The target is a bacterial relaxase, or possibly one domain of it, and the binder is an antibody Fv with a heavy and a light chain. All structures and binding effects described here come from a computer model's assessment of the interface, not from experiment.

Target sequence: MTYNLIERIENLRKNDKNKSCAAVVRYLRNEKHIKVNTSEFSLFARGTYDPPKSELVLSEADKLVTRWEHEAKYDTERNGSVTA

Starting design: VH: QVQLQQSDAELVKPGASVKISCKASGYTYTPPYLHWVKQKPEQGLEWIGYINLYSGKTKYNEKFKGKATLTADKSSSTAYMQLNSLTSEDSAVYFCKMGPEGYWGQGTTLTVSS VL: DIVMTQSQKFMSTSLGNRVSVTCKASQNIDDELAWFQQKPGQSPKTLIYSATERASGVPDRFTGSGSGTDFTLTINNVQSEDLAEYFCQQEYNWPLTFGGGTKLEIK

Computed backbone of the complex, before any changes:
């Protein structure tokens, strides 16, 4: 379930401090060319302000965070194998 | 990939109500907004509203408040649009749409005829 | 509501030509504009979002330009499969609103 982006990002940051809301916003601006700032992203992700562009912003953010979660799972499985 | 499957065409009498369905599959993004759009020949496209398939939250175009009622069944990922007090002005193709990439259903043709 | 105006309802062209479809908003909408293509008998398909960004799988002969109130979809090297109606849509404020459409005919 992908509707709690802030919590998902915070969980990722526990093991990689480069995974942040600011990093999501930079990706959206630089790679997806979406006009958004960190304040807007926070409001969109919390559901307290939902202009039409929030759908695009949250959709692309969800894709990125999902990719980060898959990468983190792969890294954990590899590191878990080495500890033995 | 997202797929939207709409219910079959409807032929109804003025004054009746109709309920059109849109079943979504394969979506993974947030928020899961499902939009409804009306298309009449020569009159273009009108946005009716959206429903969040997860929370049930809706937003309506003011023009369609009282005409359209949006609901969803979260367990089947199916959105419904009920249209009330039908007139010939309601005859159109109705689409559901999901995602900013514009995944569209195939359309449901509604014909309101005496 | 924000009114989106496509002043040309019909446009006719030949294969290989360049055509421009215009769309005007009744107020500033920044770059919050999408372009859709609808071929006869089909559902709409997104071509451009954020005024200039091509959706995945859209040929680079489709380009979007403009900001504020005046927007243009340009189709270079028109192909037979480009026979369609083209709509703009603003995504700046609720309710979402569409232009009236421009039908492209290919001689």
């Amino acid at each position: 379930m992908t509707y709690n982006l802030i919590e998902r990002i915070e969980n990722l940051r526990k093991n990689d401090k480069n995974k942040s809301c600011a990093a999501v916003v930079r990706y959206l601006r630089n790679e997806k060319h979406i006009k958004v700032n960190t304040s807007e992203f926070s409001l969109f992700a919390r559901g307290t302000y939902d202009p039409p562009k929030s759908e695009l912003v949250l959709s692309e953010a969800d894709k990125l965070v999902t990719r980060w979660e898959h990468e983190a799972k792969y890294d954990t499985e590899r590191n878990g194998s080495v500890t033995a | 990939q997202v797929q939207l499957q709409q219910s079959d065409a409807e032929l109804v009498k003025p004054g009746a109500s109709v309920k059109i369905s849109c079943k979504a599959s394969g979506y993974t993004y947030t928020p899961p907004y499902l939009h409804w759009v009306k298309q009449k020949p020569e009159q273009g496209l009108e946005w009716i509203g959206y429903i969040n398939l997860y929370s049930g939250k809706t937003k309506y175009n003011e023009k369609f408040k009282g005409k359209a009622t949006l609901t969803a069944d979260k367990s089947s990922s199916t959105a419904y649009m009920q249209l009330n007090s039908l007139t010939s002005e309601d005859s159109a193709v109705y689409f559901c749409k999901m995602g900013p990439e514009g995944y569209w259903g195939q359309g449901t043709t509604l014909t309101v005829s005496s | 509501d924000i009114v989106m105006t496509q002043s040309q309802k019909f446009m006719s062209t030949s294969l290989g030509n360049r055509v421009s479809v215009t769309c005007k908003a009744s107020q500033n909408i920044d770059d919050e504009l999408a372009w859709f293509q609808q071929k006869p008998g089909q559902s709409p398909k997104t071509l451009i979002y954020s005024a200039t960004e091509r959706a995945s799988g859209v040929p680079d002969r489709f380009t979007g330009s403009g900001s504020g109130t005046d927007f243009t979809l340009t189709i270079n090297n028109v192909q037979s499969e480009d026979l369609a109606e083209y709509f703009c849509q603003q995504e700046y404020n609720w309710p979402l609103t569409f232009g009236g459409g421009t039908k492209l005919e290919i001689k």

Residues are numbered sequentially along each chain, without an antibody numbering scheme. The starting design sits on a target helix and the loop leading into it. Heavy Pro31, Tyr33, His35, Gly99 and Pro100 gather around target Glu55 on the helix, while light Tyr49 rests against target Leu56. In the loop, target Asp50 takes hydrogen bonds from heavy Tyr50 and light Trp94 and forms a salt bridge with heavy Lys57. Light Trp94 also covers target Pro51 and Pro52. Each trial makes replacements in the template, meaning the best design so far, and is compared with it.

What happens when light tryptophan 94, in CDR-L3, is changed to tyrosine? The predicted effect is neutral, and the template stays. Tyrosine does what tryptophan did, hydrogen-bonding to the backbone of target Asp50 and lying against target Pro51 and Pro52. Flat aromatic rings pack well on proline, and in this setting either ring seems to serve.

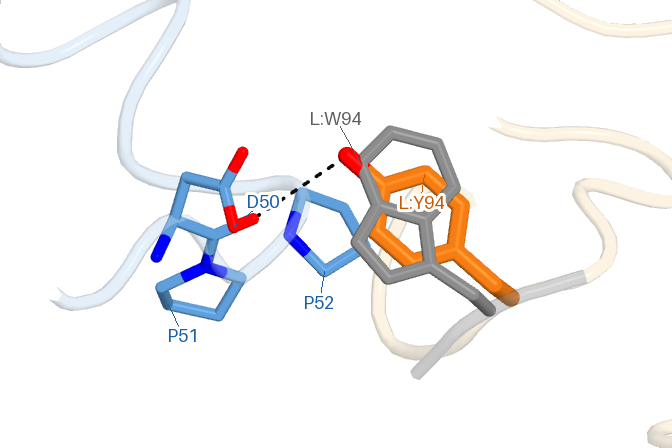
Light tryptophan 94 to tyrosine beside target Asp50, Pro51 and Pro52, with the old side chain in gray, the new one in orange and target residues in blue. Only one of the repeated predictions is pictured each time, with dashes for its possible hydrogen bonds; the description keeps to bonds found in a majority of the models.

How does the design fare with heavy tyrosine 29 to arginine in CDR-H1, together with light leucine 96 to phenylalanine in CDR-L3? By the model it is less likely to bind, so both are dropped. Heavy Tyr29 only grazed the target. The arginine forms a salt bridge with target Glu69 but also presses against the like-charged target Arg8. Light Phe96 packs on target Pro52, as the leucine did. Elsewhere, heavy Tyr33 gains a hydrogen bond to target Asp50, while heavy Lys57 and light Trp94 lose their bonds to it. Repulsion and this rearrangement may both contribute.

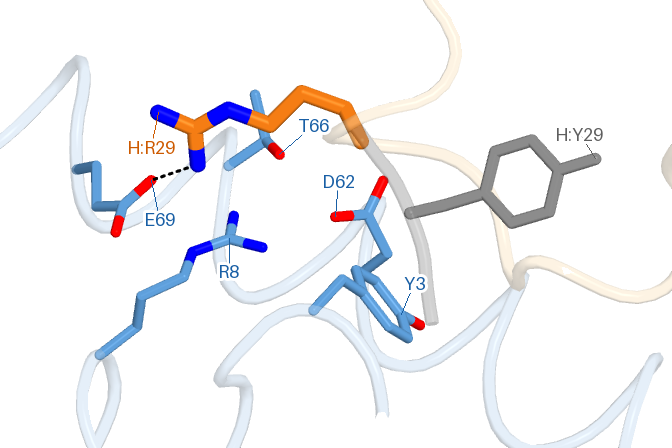
Heavy tyrosine 29 to arginine, with the old binder laid onto the new pose, near target Arg8, Asp62 and Glu69.

What about heavy threonine 30 to lysine in CDR-H1, paired with light leucine 96 to tryptophan? The model sees little difference, and the template is unchanged. Heavy Thr30 made a backbone-to-backbone hydrogen bond with target Ser59, whereas the lysine lies against target Tyr3 and Asp62. Light Trp96 keeps the contact with target Pro52, and heavy Lys59 picks up a salt bridge with target Asp50. Gains and losses may be cancelling.

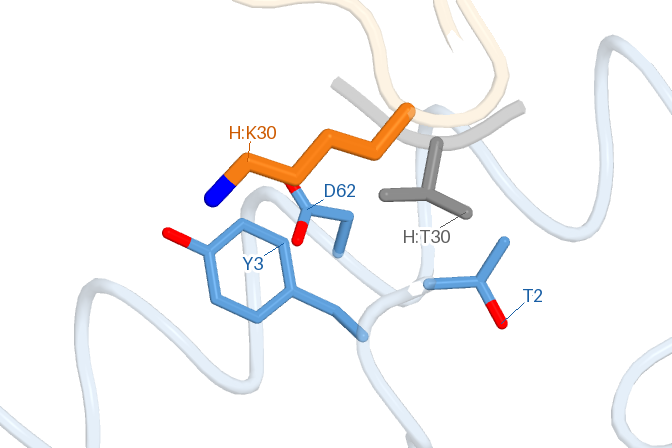
Heavy threonine 30 to lysine near target Thr2, Tyr3 and Asp62.

How does CDR-H3 respond to heavy proline 100 to threonine and heavy glutamate 101 to phenylalanine? The predicted effect is negative, and neither replacement is kept. The proline fitted against target Glu55, Leu56 and Ser59, of which threonine reaches only Leu56. The glutamate formed a salt bridge with target Lys63, which the uncharged phenylalanine merely brushes. Either loss could explain the result.

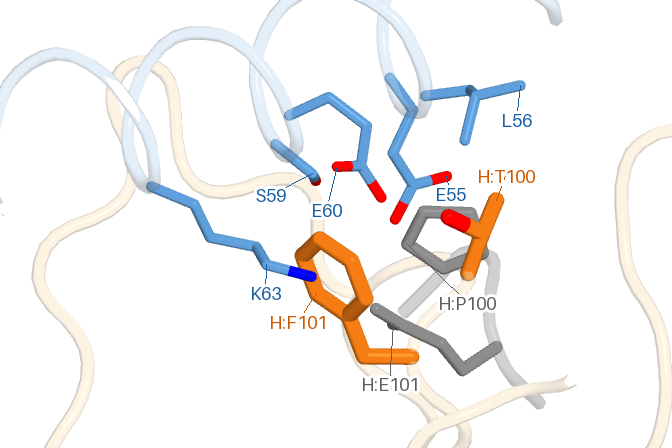
Heavy proline 100 to threonine and glutamate 101 to phenylalanine beside target Glu55, Leu56, Ser59, Glu60 and Lys63.

What follows from light glutamate 53 to lysine in CDR-L2, along with light glutamate 91 to glutamine in CDR-L3? This design is more likely to bind, by the model, and becomes the template. Light Glu53 had no lasting contact, but the lysine donates a hydrogen bond to the backbone of target Lys32, something a charged glutamate cannot do. Light residue 91 only skims target Pro52 and Lys53, before and after. The new bond is the visible gain, though shedding two negative charges near an acidic site could also matter, and the credit cannot be divided.

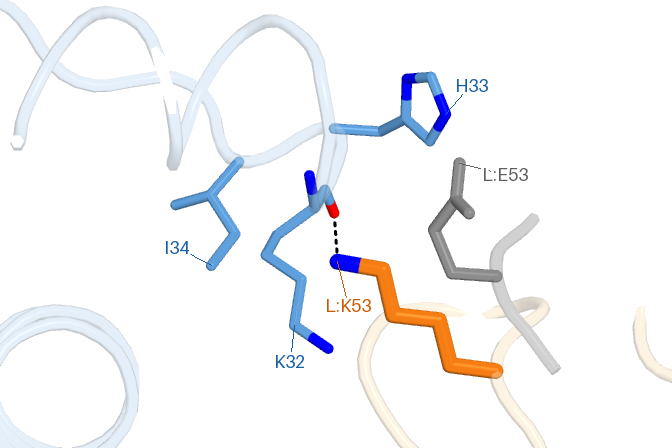
Light glutamate 53 to lysine beside target Lys32, His33 and Ile34.

Where do heavy proline 100 to glutamate and light tyrosine 49 to arginine, a framework replacement, take the design? Binding becomes less likely in the model, so the template stands. Heavy Glu100 still touches target Leu56, but gives up the proline's other packing and brings a negative charge close to target Glu55. Light Arg49 makes only glancing contact with target Lys32 and Leu56, where the tyrosine ring had packed against the leucine. Charged groups appear poorly suited to the surface around that leucine, although the two were not tried separately.

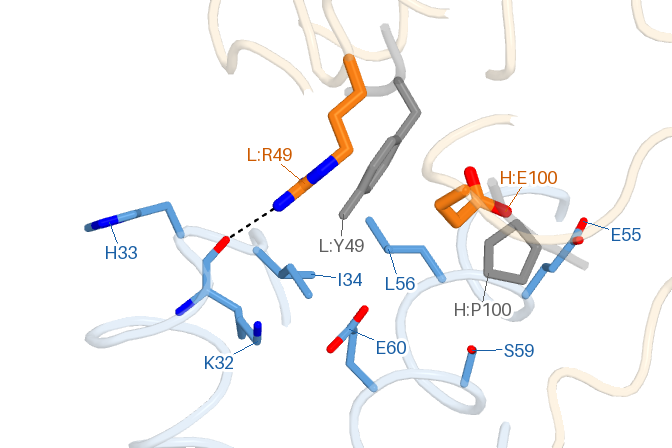
Heavy proline 100 to glutamate and light tyrosine 49 to arginine near target Lys32, Glu55, Leu56 and Ser59.

What is the effect of heavy tyrosine 50 to asparagine in CDR-H2, combined with heavy proline 100 to valine? The prediction hardly moves, and the template is retained. The shorter asparagine loses the tyrosine's hydrogen bond to target Asp50 and just grazes target Glu55. Valine keeps only the packing on target Leu56. The contacts do not explain why these losses cost so little, but perhaps Asp50 has enough other partners and a compact nonpolar valine is a fair stand-in for proline.

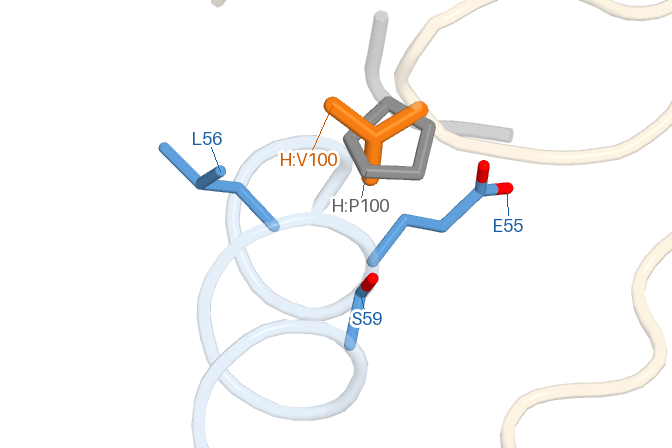
Heavy proline 100 to valine beside target Glu55, Leu56 and Ser59.

What does light leucine 96 to tryptophan do on its own? Its predicted effect is negative, so the leucine stays. Both side chains pack on target Pro52, and the contacts show no cause. The larger ring may be awkward to accommodate. The same replacement appeared in a neutral pair on the earlier template, a reminder that a paired result says little about either member.

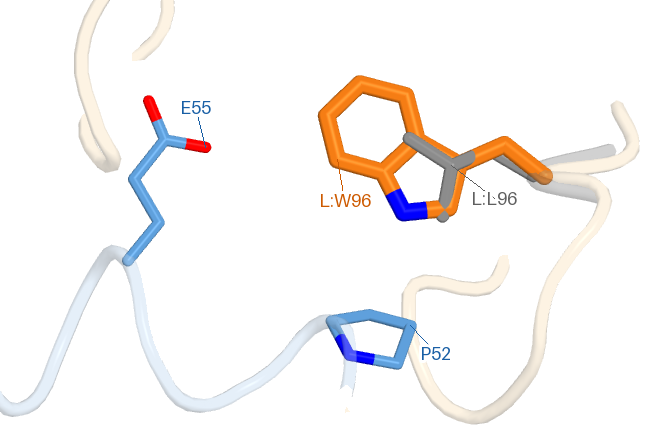
Light leucine 96 to tryptophan near target Pro52 and Glu55.

How does the model respond to heavy tyrosine 33 to lysine in CDR-H1? The predicted effect is positive, and this design takes over as the template. The tyrosine packed on target Glu55. Lysine preserves that packing and adds a salt bridge with target Asp50, and the backbone bond between heavy Thr30 and target Ser59, seen in the starting design, reappears. Because this replacement is made alone, the gain belongs to it. A flexible, positively charged side chain plausibly suits a spot between two acidic residues better than a neutral ring does.

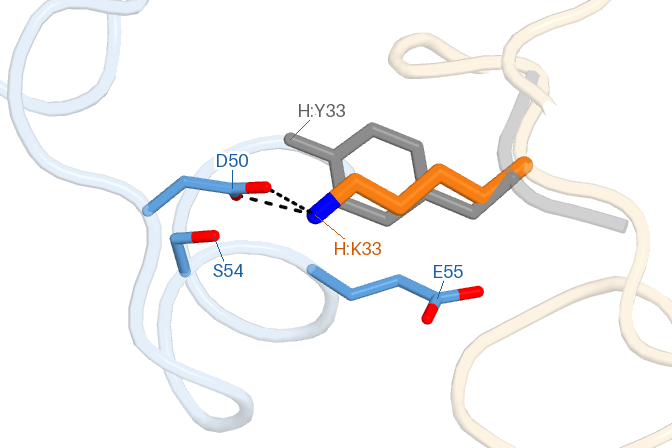
Heavy tyrosine 33 to lysine among target Asp50, Ser54 and Glu55.

What comes of light asparagine 93 to valine in CDR-L3? The design is about as likely to bind as before, by the model, and the asparagine remains. Each residue makes only slight contact with target Pro52, so swapping a polar side chain for a nonpolar one probably has little to act on.

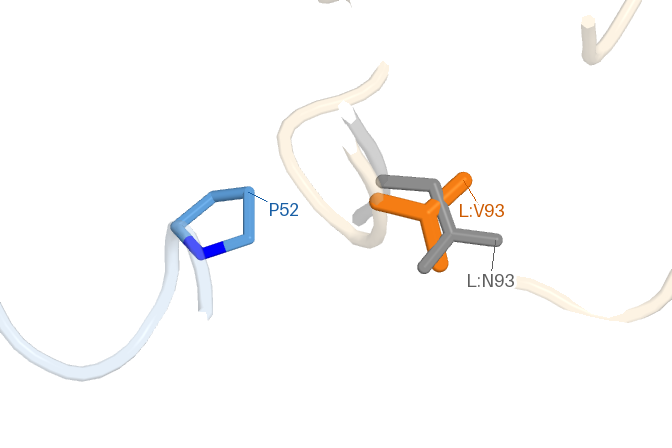
Light asparagine 93 to valine near target Pro52.

And what of heavy proline 32 to alanine in CDR-H1, with heavy serine 55 to asparagine in CDR-H2? The predicted effect is negligible, leaving the template as it is. Neither position holds a steady contact with the target, before or after. The backbone bond from heavy Thr30 to target Ser59 disappears at no evident cost, which suggests that it is not decisive by itself.

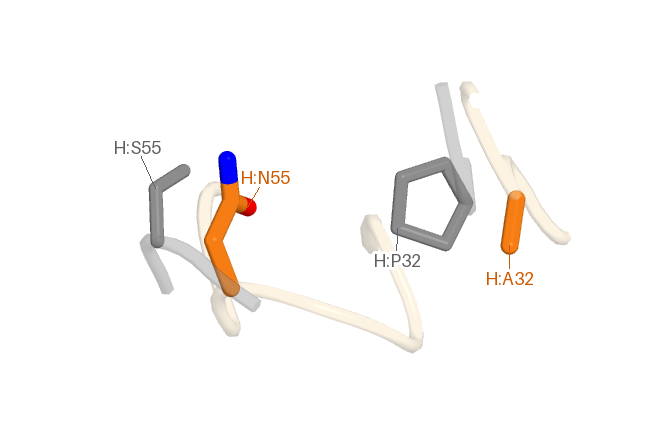
Heavy proline 32 to alanine and serine 55 to asparagine, with no target residue close enough to be drawn.

What results from heavy tyrosine 50 to histidine together with heavy proline 100 to glycine? The model finds this design less likely to bind, and it is set aside. Histidine loses the hydrogen bond to target Asp50, and glycine, lacking a side chain, scarcely meets target Glu55 and Leu56. Heavy Thr30 and Pro31 also lose their hold on target Ser59 and Leu58, respectively. Since the Asp50 bond was lost harmlessly in the asparagine and valine trial, suspicion leans toward glycine, which removes packing and may loosen the loop. The template has changed since then, however, and histidine could contribute.

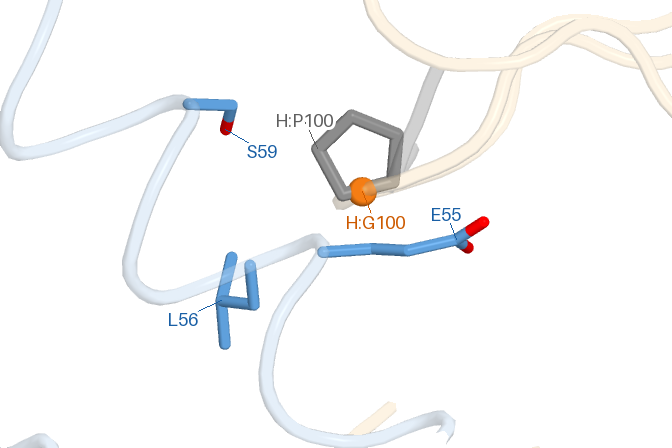
Heavy proline 100 to glycine beside target Glu55, Leu56 and Ser59.

What does light tryptophan 94 to tyrosine do in the present template? Here the predicted effect is negative, and tryptophan is kept. Tyrosine still covers target Pro51 and Pro52, but this time misses the hydrogen bond to the backbone of target Asp50. Heavy Thr30, Pro31 and Pro100 each lose a contact with the target helix too. A replacement that was neutral in the starting design can therefore be unfavorable later, perhaps because the intervening changes have altered how the binder settles around Asp50.

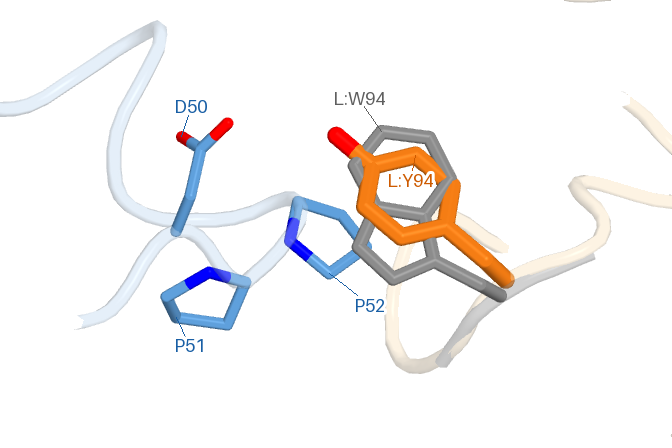
Light tryptophan 94 to tyrosine in the current template, beside target Asp50, Pro51 and Pro52.

How do heavy proline 100 to valine and light tryptophan 94 to arginine fare together? By the model the design is far less likely to bind, and both are discarded. Valine here keeps all the proline's contacts. Arginine retains the backbone bond to target Asp50 and adds a salt bridge with it, but no longer packs on target Pro51. Heavy Thr30 also shifts from target Ser59 toward Tyr3 and Asn4. Valine was tolerated in an earlier pair, so arginine is the likelier cause, though it is not isolated. It removes the ring from the target's prolines and may crowd positive charge around an aspartate already paired with heavy Lys33 and Lys57.

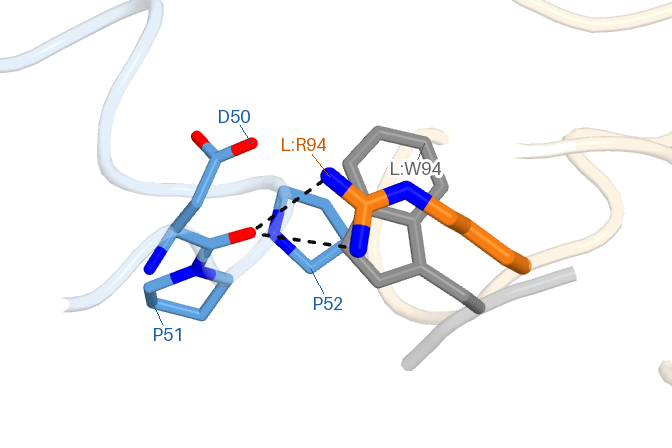
Light tryptophan 94 to arginine beside target Asp50, Pro51 and Pro52.

What happens with heavy threonine 30 to tyrosine and, in CDR-L1, light glutamate 32 to leucine? The predicted effect is positive, and the pair enters the template. Heavy Tyr30 keeps the threonine's backbone bond to target Ser59 and its packing on Asp62, while reaching target Tyr3, Leu5 and Leu58 as well. Light Leu32 packs on target Lys53, which the glutamate hardly touched, presumably using the lysine's hydrocarbon stem. Heavy Pro100 loses contact with target Glu55. Added nonpolar packing is a reasonable explanation, but either replacement could supply most of the gain.

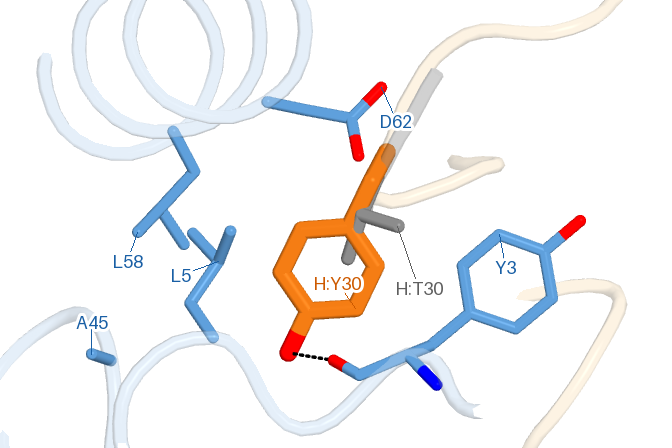
Heavy threonine 30 to tyrosine among target Tyr3, Leu5, Ala45, Leu58 and Asp62.

That design is the best overall. By the model it is much more likely to bind than the start, and its interface is predicted with confidence. It carries heavy Tyr30 and Lys33 and light Leu32, Lys53 and Gln91.

Final design: VH: QVQLQQSDAELVKPGASVKISCKASGYTYYPPKLHWVKQKPEQGLEWIGYINLYSGKTKYNEKFKGKATLTADKSSSTAYMQLNSLTSEDSAVYFCKMGPEGYWGQGTTLTVSS VL: DIVMTQSQKFMSTSLGNRVSVTCKASQNIDDLLAWFQQKPGQSPKTLIYSATKRASGVPDRFTGSGSGTDFTLTINNVQSEDLAEYFCQQQYNWPLTFGGGTKLEIK

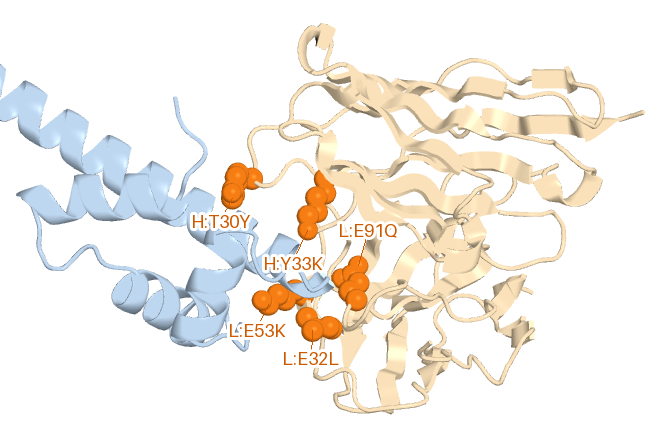
The whole final complex, with the target in pale blue, the binder in pale orange and the side chains that differ from the start as orange spheres.

Against this target, the predictions favor polar partners for the acidic center and close packing around it. Target Asp50 and Glu55 are served by lysines at heavy 33 and 57 and hydrogen-bond donors at heavy 35 and 50, though heavy Tyr50 may be dispensable. Target Pro51 and Pro52 are best covered by tryptophan at light 94, with a modest leucine at light 96. Target Leu56 suits a compact nonpolar residue at heavy 100, proline or possibly valine, and the ring of light Tyr49. At the edges, the favored design sets an aromatic ring at heavy 30 against target Tyr3, Leu5 and Leu58, a leucine at light 32 against target Lys53, and a lysine at light 53 by the backbone of target Lys32, although each arrived as half of a pair.

The predictions argue against extra bulk at light 96 and against giving up tryptophan at light 94. Paired trials also caution against glycine, threonine or glutamate at heavy 100, arginine at light 49, and positive charge near target Arg8. A new salt bridge is most promising where, as with heavy Lys33, it preserves the existing packing and meets no like charge.